The target is the GrpE protein homolog from Trichomonas vaginalis, and the binder is a minibinder of 65 residues.

Target sequence: MLSSLDCLPSTFMRTFAEKAAEATQKAAEKEVAKEKKPEEKPKPTYEELEKEIKDMHNRNLFLLAEVENARRRFARLEQEMETYAVTKLAKDLLPVADNMTRIINSGTKQAVKDAIAAVQLVDAEFHNIFKRFKVEKIVSKGQKFDPKLHDAIQMVDTRGSSPSGTIIDCTTEGYKIGDRLLRAAKVVVAK

Starting binder sequence: ESEDAEEFIEIFRSLMREFEKFERQEERHRRSGGSPPFFELFAELRKLLESVLEIIMIVLKKLSQ

Computed backbone of the complex, before any changes:
Amino acid sequence: MLSSLDCLPSTFMRTFAEKAAEATQKAAEKEVAKEKKPEEKPKPTYEELEKEIKDMHNRNLFLLAEVENARRRFARLEQEMETYAVTKLAKDLLPVADNMTRIINSGTKQAVKDAIAAVQLVDAEFHNIFKRFKVEKIVSKGQKFDPKLHDAIQMVDTRGSSPSGTIIDCTTEGYKIGDRLLRAAKVVVAK
Amino acid sequence: ESEDAEEFIEIFRSLMREFEKFERQEERHRRSGGSPPFFELFAELRKLLESVLEIIMIVLKKLSQ
Repeated sequence: MLSSLDCLPSTFMRTFAEKAAEATQKAAEKEVAKEKKPEEKPKPTYEELEKEIKDMHNRNLFLLAEVENARRRFARLEQEMETYAVTKLAKDLLPVADNMTRIINSGTKQAVKDAIAAVQLVDAEFHNIFKRFKVEKIVSKGQKFDPKLHDAIQMVDTRGSSPSGTIIDCTTEGYKIGDRLLRAAKVVVAK
Repeated sequence: ESEDAEEFIEIFRSLMREFEKFERQEERHRRSGGSPPFFELFAELRKLLESVLEIIMIVLKKLSQ
């Protein structure tokens, strides 16, 4: 369902789950081995042995259930850690996106025009990767200012050219991951 | 022309700092036994970052001529 999260590092958490299951199994095996010591009493009756076998079977079922519960808990924690790791990586890569925007928006000579076009292609692919992880740019220019998404750094009198509260320029792009804000867009708003 | 070159030099230095941060994250992930999907993600991002750096180097060479 979350195919973009399939690219997250799950091997680390799988190794922990395998170690936890192995440790639980070793503990159960060690416990059984200790019960082989001889007793001072006469041989147990058939009924006593049947009861002991049933009790050991029930304890084994209980331990297997506990192992399964632990595996489910670790799988849930693994998913949560993967989501956190994607958020952190996206935040650390926002300055790269900002630098590519600076290159694309530069007022440069014809001699470097092909290089700027190449950066535009790399920028598009970078944002395609972002979209696979639910990271999207916040649409800002031309929109009505929304304090949940935008940070107004300047207000400008447009003399009626734009309605009051309209974003006329975006100086730093904002980003969100799913429904959550990664970084508010820094914008210039009409008075 | 020299002001254009200075701007791209600044951008290049900024991207080199971000690339170094990225490499530290990549190494940290590798040491913790990261999964194959994350290895692919880091490889894709690395190619893109290297491509941008290479393009800027080409721009800087053209501006110095």

Everything reported here is computed: the structures are models, and a score from structure prediction, not a laboratory measurement, decides whether each mutant counts as better or worse.

The first mutant carries three edits: phenylalanine 8 to leucine, glutamine 25 to phenylalanine, and phenylalanine 38 to methionine. In the starting design, Phe8 on the first helix lies against the target's Ile103 and Thr108, Gln25 on the same helix hydrogen-bonds to the target's Asp92, and Phe38 on the second helix covers the target's Ala85 and Val86. The mutant comes out far behind in the prediction, and the starting design remains the running best. The model settles on no reliable placement, so no new contacts can be read. A phenylalanine at 25 cannot replace glutamine's hydrogen bond to Asp92, which may contribute, but the three edits cannot be separated.

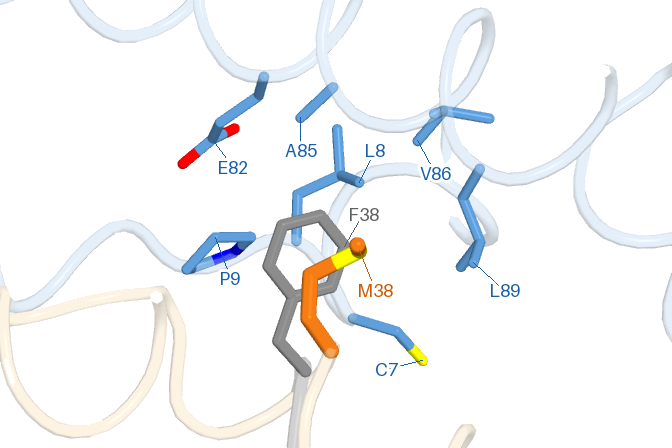
Phenylalanine 38 to methionine, old side chain gray, new one orange and target residues blue, including Ala85, Val86 and Leu89, with the mutant laid onto the starting design's pose. The close-ups each come from a single predicted structure, whose polar contacts are dashed; the text goes by what most predictions agree on, which may be fewer bonds.

The next mutant combines glutamate 1 to serine, glutamate 18 to leucine, and phenylalanine 38 to isoleucine. Glu1, in the loop before the first helix, only grazes the target's Lys109. Glu18, midway along the first helix, rests on the target's Pro95 and Val96, and Phe38 sits as before. By the score this mutant is far inferior, and the running best is unchanged. Its modelled pose is again unreliable. Leucine should suit a surface of proline and valine, so the contacts do not explain the result, and no single edit can be blamed.

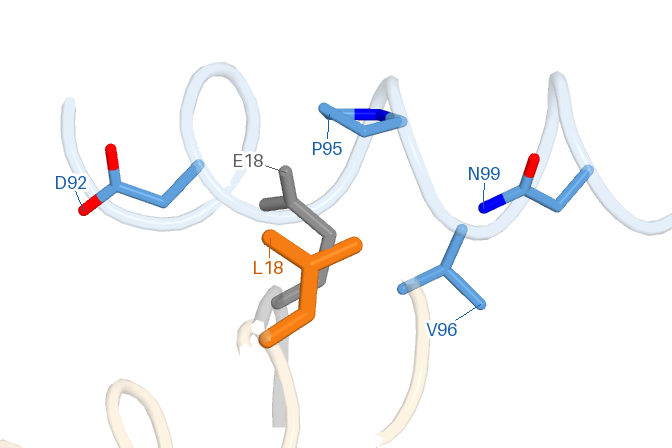
Glutamate 18 to leucine, with the target's Asp92, Pro95, Val96 and Asn99.

A single edit follows: isoleucine 11 to methionine. Ile11 is on the first helix, against the target's Ile103 and the side chain of its Arg102. The edit is predicted to diminish binding greatly, so isoleucine stays. No dependable pose emerges for Met11. Both residues are hydrophobic, so the difference may lie in shape: methionine is longer and unbranched.

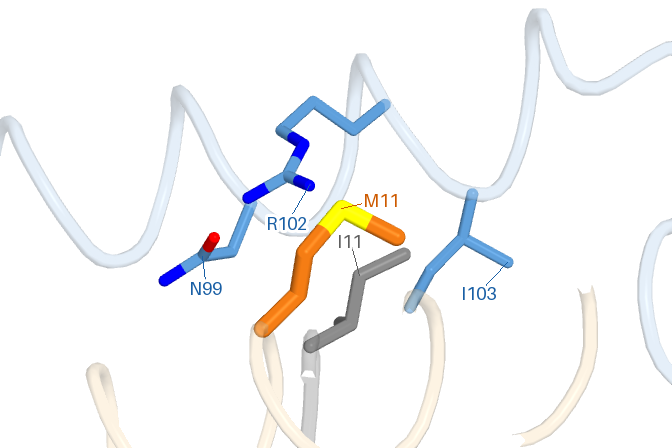
Isoleucine 11 to methionine, with the target's Asn99, Arg102 and Ile103, the mutant laid onto the earlier design's pose.

Glycine 34 to valine alters the loop joining the two helices. Gly34 makes only a faint contact with the target's Pro9. The mutant falls far behind in the prediction and is not carried forward. Here too the model gives no trustworthy placement. With so little contact to lose, the cause may be within the binder, where valine's bulk could disturb the loop.

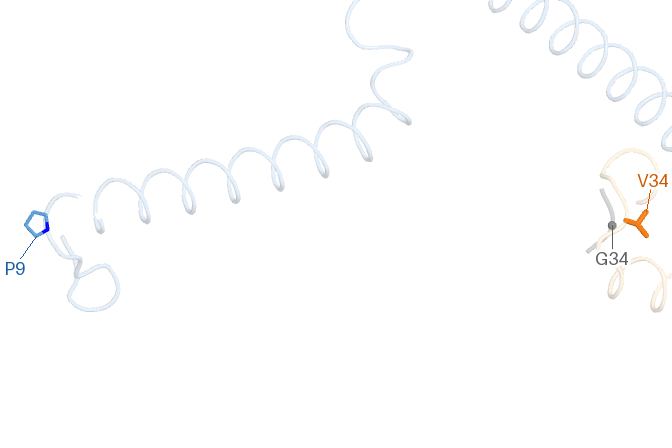
Glycine 34 to valine, with the target's Pro9.

Position 18 is now edited alone, glutamate 18 to threonine. The glutamate places a charged side chain beside the target's Pro95 and Val96. This mutant is superior by the score and becomes the running best. Thr18 touches the target's Leu93 and Val96, while the binder's Phe22 gains contact with Leu89 and Leu93. Elsewhere, Gln25 loses its packing against Asp92 and Leu63 its contact with Val112. A small, uncharged side chain probably suits this hydrophobic patch better than a charged one.

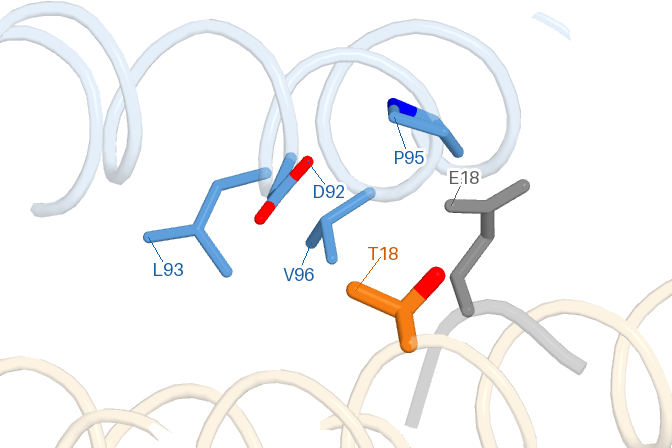
Glutamate 18 to threonine, with the target's Asp92, Leu93, Pro95 and Val96.

Proline 37 to arginine changes the start of the second helix, where Pro37 just brushes the target's Phe133. The edit is predicted to boost binding, and Arg37 joins Thr18 in the running best. The new side chain forms a salt bridge with the target's Glu82 and lies against Phe133. Gln25 also gains a hydrogen bond to the backbone of the target's Lys88. The pairing of opposite charges, absent with proline, is the likeliest reason.

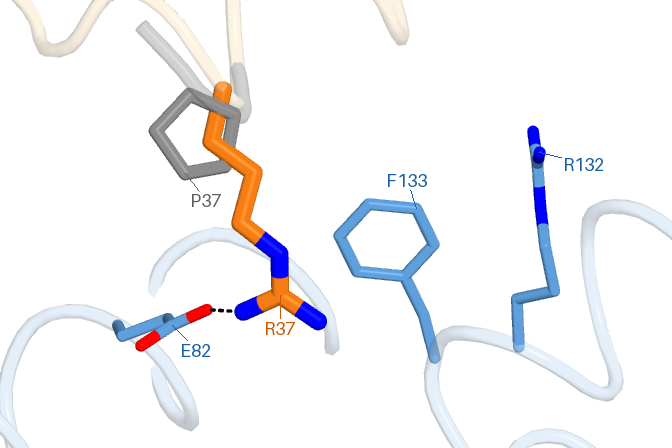
Proline 37 to arginine, with the target's Glu82, Arg132 and Phe133.

Phenylalanine 8 to tyrosine adds a hydroxyl group to a ring that, in the running best, meets the target's Ile103 and Val112. The score barely separates the mutant from its parent, and phenylalanine is kept. Tyr8 holds on to Ile103 but loses Val112. The aromatic ring is retained, which may be why the change costs little.

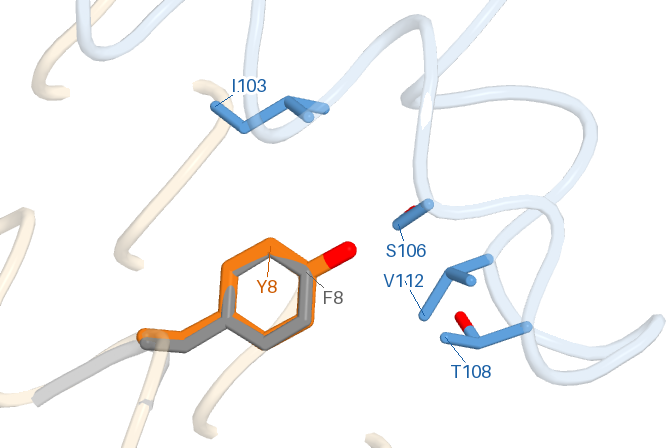
Phenylalanine 8 to tyrosine, with the target's Ile103, Ser106, Thr108 and Val112.

Lysine 62 to glutamate reverses a charge near the end of the second helix, where Lys62 only skims the target's Ala111. Predicted binding is about the same, and the running best stands. Glu62 skims Ala111 just as lightly, which fits the small effect. Farther off, Leu15 gains contact with the target's Asn99, while Phe8 loses Val112 and Glu10 its salt bridge with Arg102.

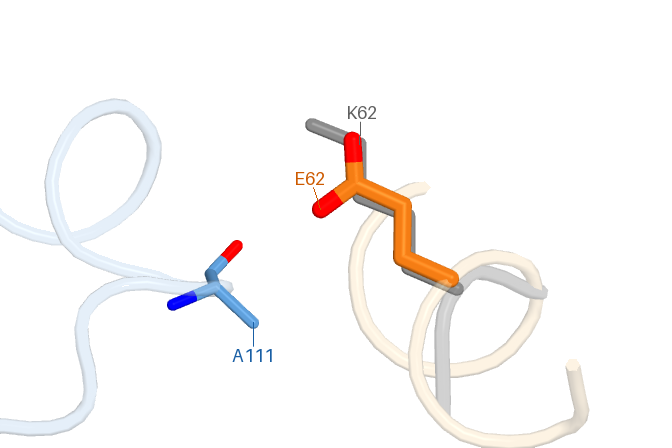
Lysine 62 to glutamate, with the target's Ala111.

Another triple mutant has serine 14 to tyrosine, lysine 21 to glutamine, and leucine 63 to glutamine. Ser14 hydrogen-bonds to the target's Asn99 from the first helix. Lys21, farther along, lies at the edge of contact with Asp92, and Leu63, near the end of the second helix, has no lasting contact. The mutant is far inferior by the score and is set aside. Its pose cannot be trusted. Tyrosine is much larger than serine and may crowd the space beside Asn99, though the other two edits could share the blame.

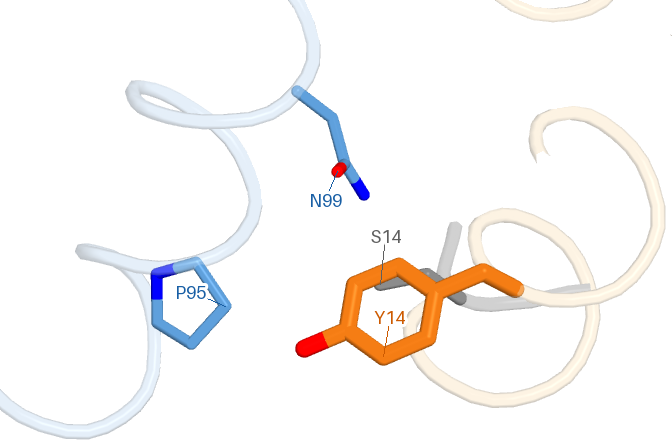
Serine 14 to tyrosine, with the target's Pro95 and Asn99.

Glutamate 44 to aspartate shortens an acidic side chain on the second helix that forms a salt bridge with the target's Arg132 and leans on Ile129. The mutant comes out level with the running best, which keeps its glutamate. Asp44 preserves the salt bridge but not the contact with Ile129, and Gln25 loses its hydrogen bond to the backbone of Lys88. Keeping the negative charge probably accounts for the small effect.

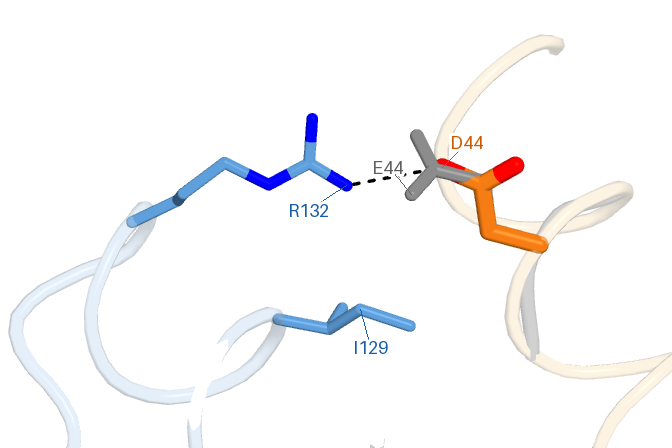
Glutamate 44 to aspartate, with the target's Ile129 and Arg132.

Three edits on the second helix come next: phenylalanine 38 to isoleucine, isoleucine 55 to leucine, and valine 59 to isoleucine. Phe38 reaches the target's Glu82, Ala85, Val86 and Phe133; Ile55 meets Ala115, Ala118 and Val119; Val59 touches Val112. Together they are predicted to improve binding, and all three enter the running best. Ile38 keeps only Glu82, Leu55 holds the same three residues, and Ile59 adds Ala115 to Val112. Elsewhere, Asp4 gains a hydrogen bond to Thr108, Arg37 packs against Glu82 and Leu45 reaches Leu89, while Phe8 loses Val112. The larger side chain at 59 may help by covering more hydrophobic surface, but the edits are not tested apart.

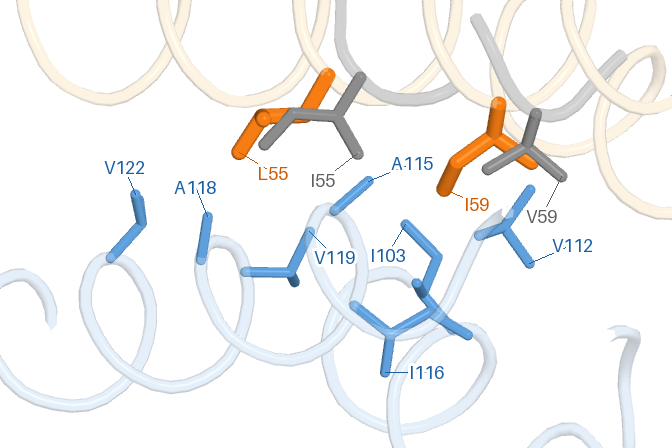
Isoleucine 55 to leucine and valine 59 to isoleucine, with target residues including Val112, Ala115, Ala118 and Val119.

The following mutant joins glutamate 1 to methionine, glutamate 7 to tyrosine, and leucine 41 to valine. Glu1 is still at the margin near Lys109, Glu7 on the first helix forms a salt bridge with the target's Arg102, and Leu41 on the second lies against Leu89 and Phe133. Overall, the prediction shows no clear gain or loss, and none of the edits is adopted. Met1 has no steady contact; Tyr7 hydrogen-bonds to the backbone of Arg102 and packs against Arg102 and Ser106; Val41 keeps only Phe133. Asp4, Gln25 and Arg37 each lose a contact. Tyrosine's new contacts may offset the lost salt bridge and the smaller side chain at 41.

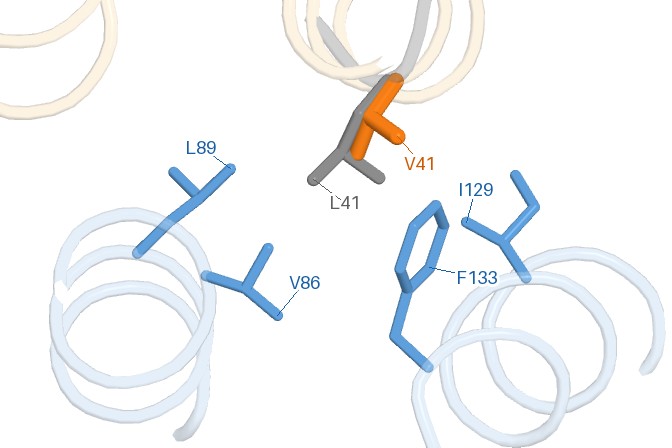
Leucine 41 to valine, with the target's Val86, Leu89, Ile129 and Phe133.

Glycine 34 to serine returns to the loop between the helices, where Gly34 now has no steady target contact. The mutant is neither superior nor inferior by the score, and glycine remains. Ser34 makes no steady contact either. Serine is small, so it probably disturbs the loop little.

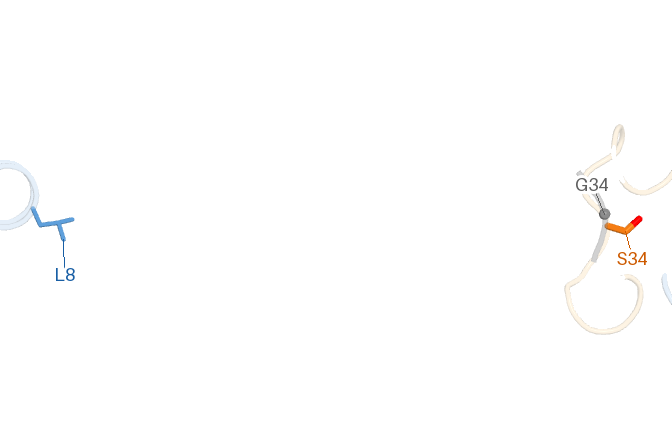
Glycine 34 to serine, with the target's Leu8.

Arginine 28 to methionine, glutamate 44 to aspartate, and lysine 62 to phenylalanine are then combined. Arg28, late in the first helix, sits near the target's Lys88, a like charge; Glu44 holds Arg132 and Ile129; Lys62 now hydrogen-bonds to the backbone of Ala111 and covers Val112. The mutant is predicted to bind less well, and the running best is retained. Met28 hardly meets Lys88, Asp44 keeps both of its contacts, and Phe62 lies on Ala111 and Val112. Asp4 loses its hydrogen bond to Thr108, and Leu55 its contact with Ala115. Phenylalanine cannot make lysine's hydrogen bond, one possible cost among three joined edits.

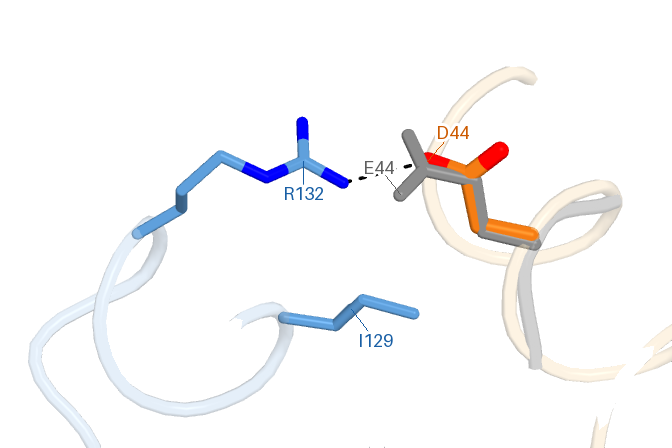
Glutamate 44 to aspartate in the triple mutant, with the target's Ile129 and Arg132.

Phenylalanine 8 to methionine replaces the ring resting on the target's Ile103 with a flexible chain. Predicted binding hardly moves, and phenylalanine stays. Met8 still covers Ile103, though Asp4 loses Thr108 and Leu55 loses Ala115. Methionine is also hydrophobic, which may be enough here.

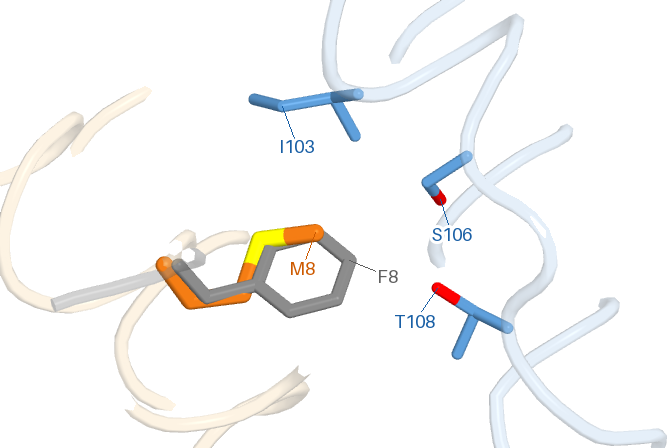
Phenylalanine 8 to methionine, with the target's Ile103, Ser106 and Thr108.

The overall best is therefore the design carrying Thr18, Arg37, Ile38, Leu55 and Ile59, which is far superior to the starting design by the score.

Final binder sequence: ESEDAEEFIEIFRSLMRTFEKFERQEERHRRSGGSPRIFELFAELRKLLESVLELIMIILKKLSQ

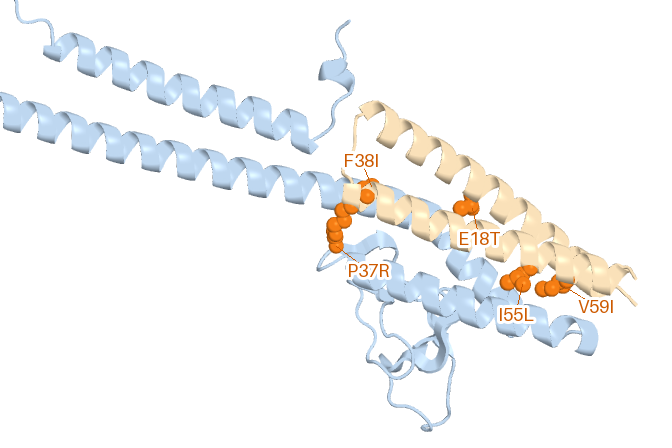
The whole final complex, target pale blue and binder pale orange, with the side chains that differ from the start as orange spheres.

This target presents a hydrophobic surface edged with charge, and the predictions favor a binder that matches both. On the first helix, they favor isoleucine at 11 over methionine, and a small, uncharged threonine at 18 over glutamate; leucine at 18 was tried only in a failing combination. Serine 14 suits Asn99, while the case against tyrosine there rests on joined edits. Position 8 needs a hydrophobic side chain near Ile103 but tolerates tyrosine or methionine.

On the second helix, leucine, isoleucine and valine from 41 to 59 cover the target's Leu89, Leu93, Val112, Ala115, Val119 and Phe126. Leu55 and Ile59 belong to a favorable set, along with Ile38, without proof of their separate worth. At the rim, the clearest gain is arginine at 37, facing Glu82. An acidic residue at 44 suits Arg132, and aspartate alone serves about as well as glutamate. Glu7 and Glu10 pair with Arg102, though tyrosine at 7 was tolerated in combination.

The predictions advise against valine in the loop at 34, where glycine or serine is accepted, and against leaving a charge on the patch around Val96. Lysine 62 can be kept: glutamate brings no gain, and phenylalanine appears only in a weaker combination.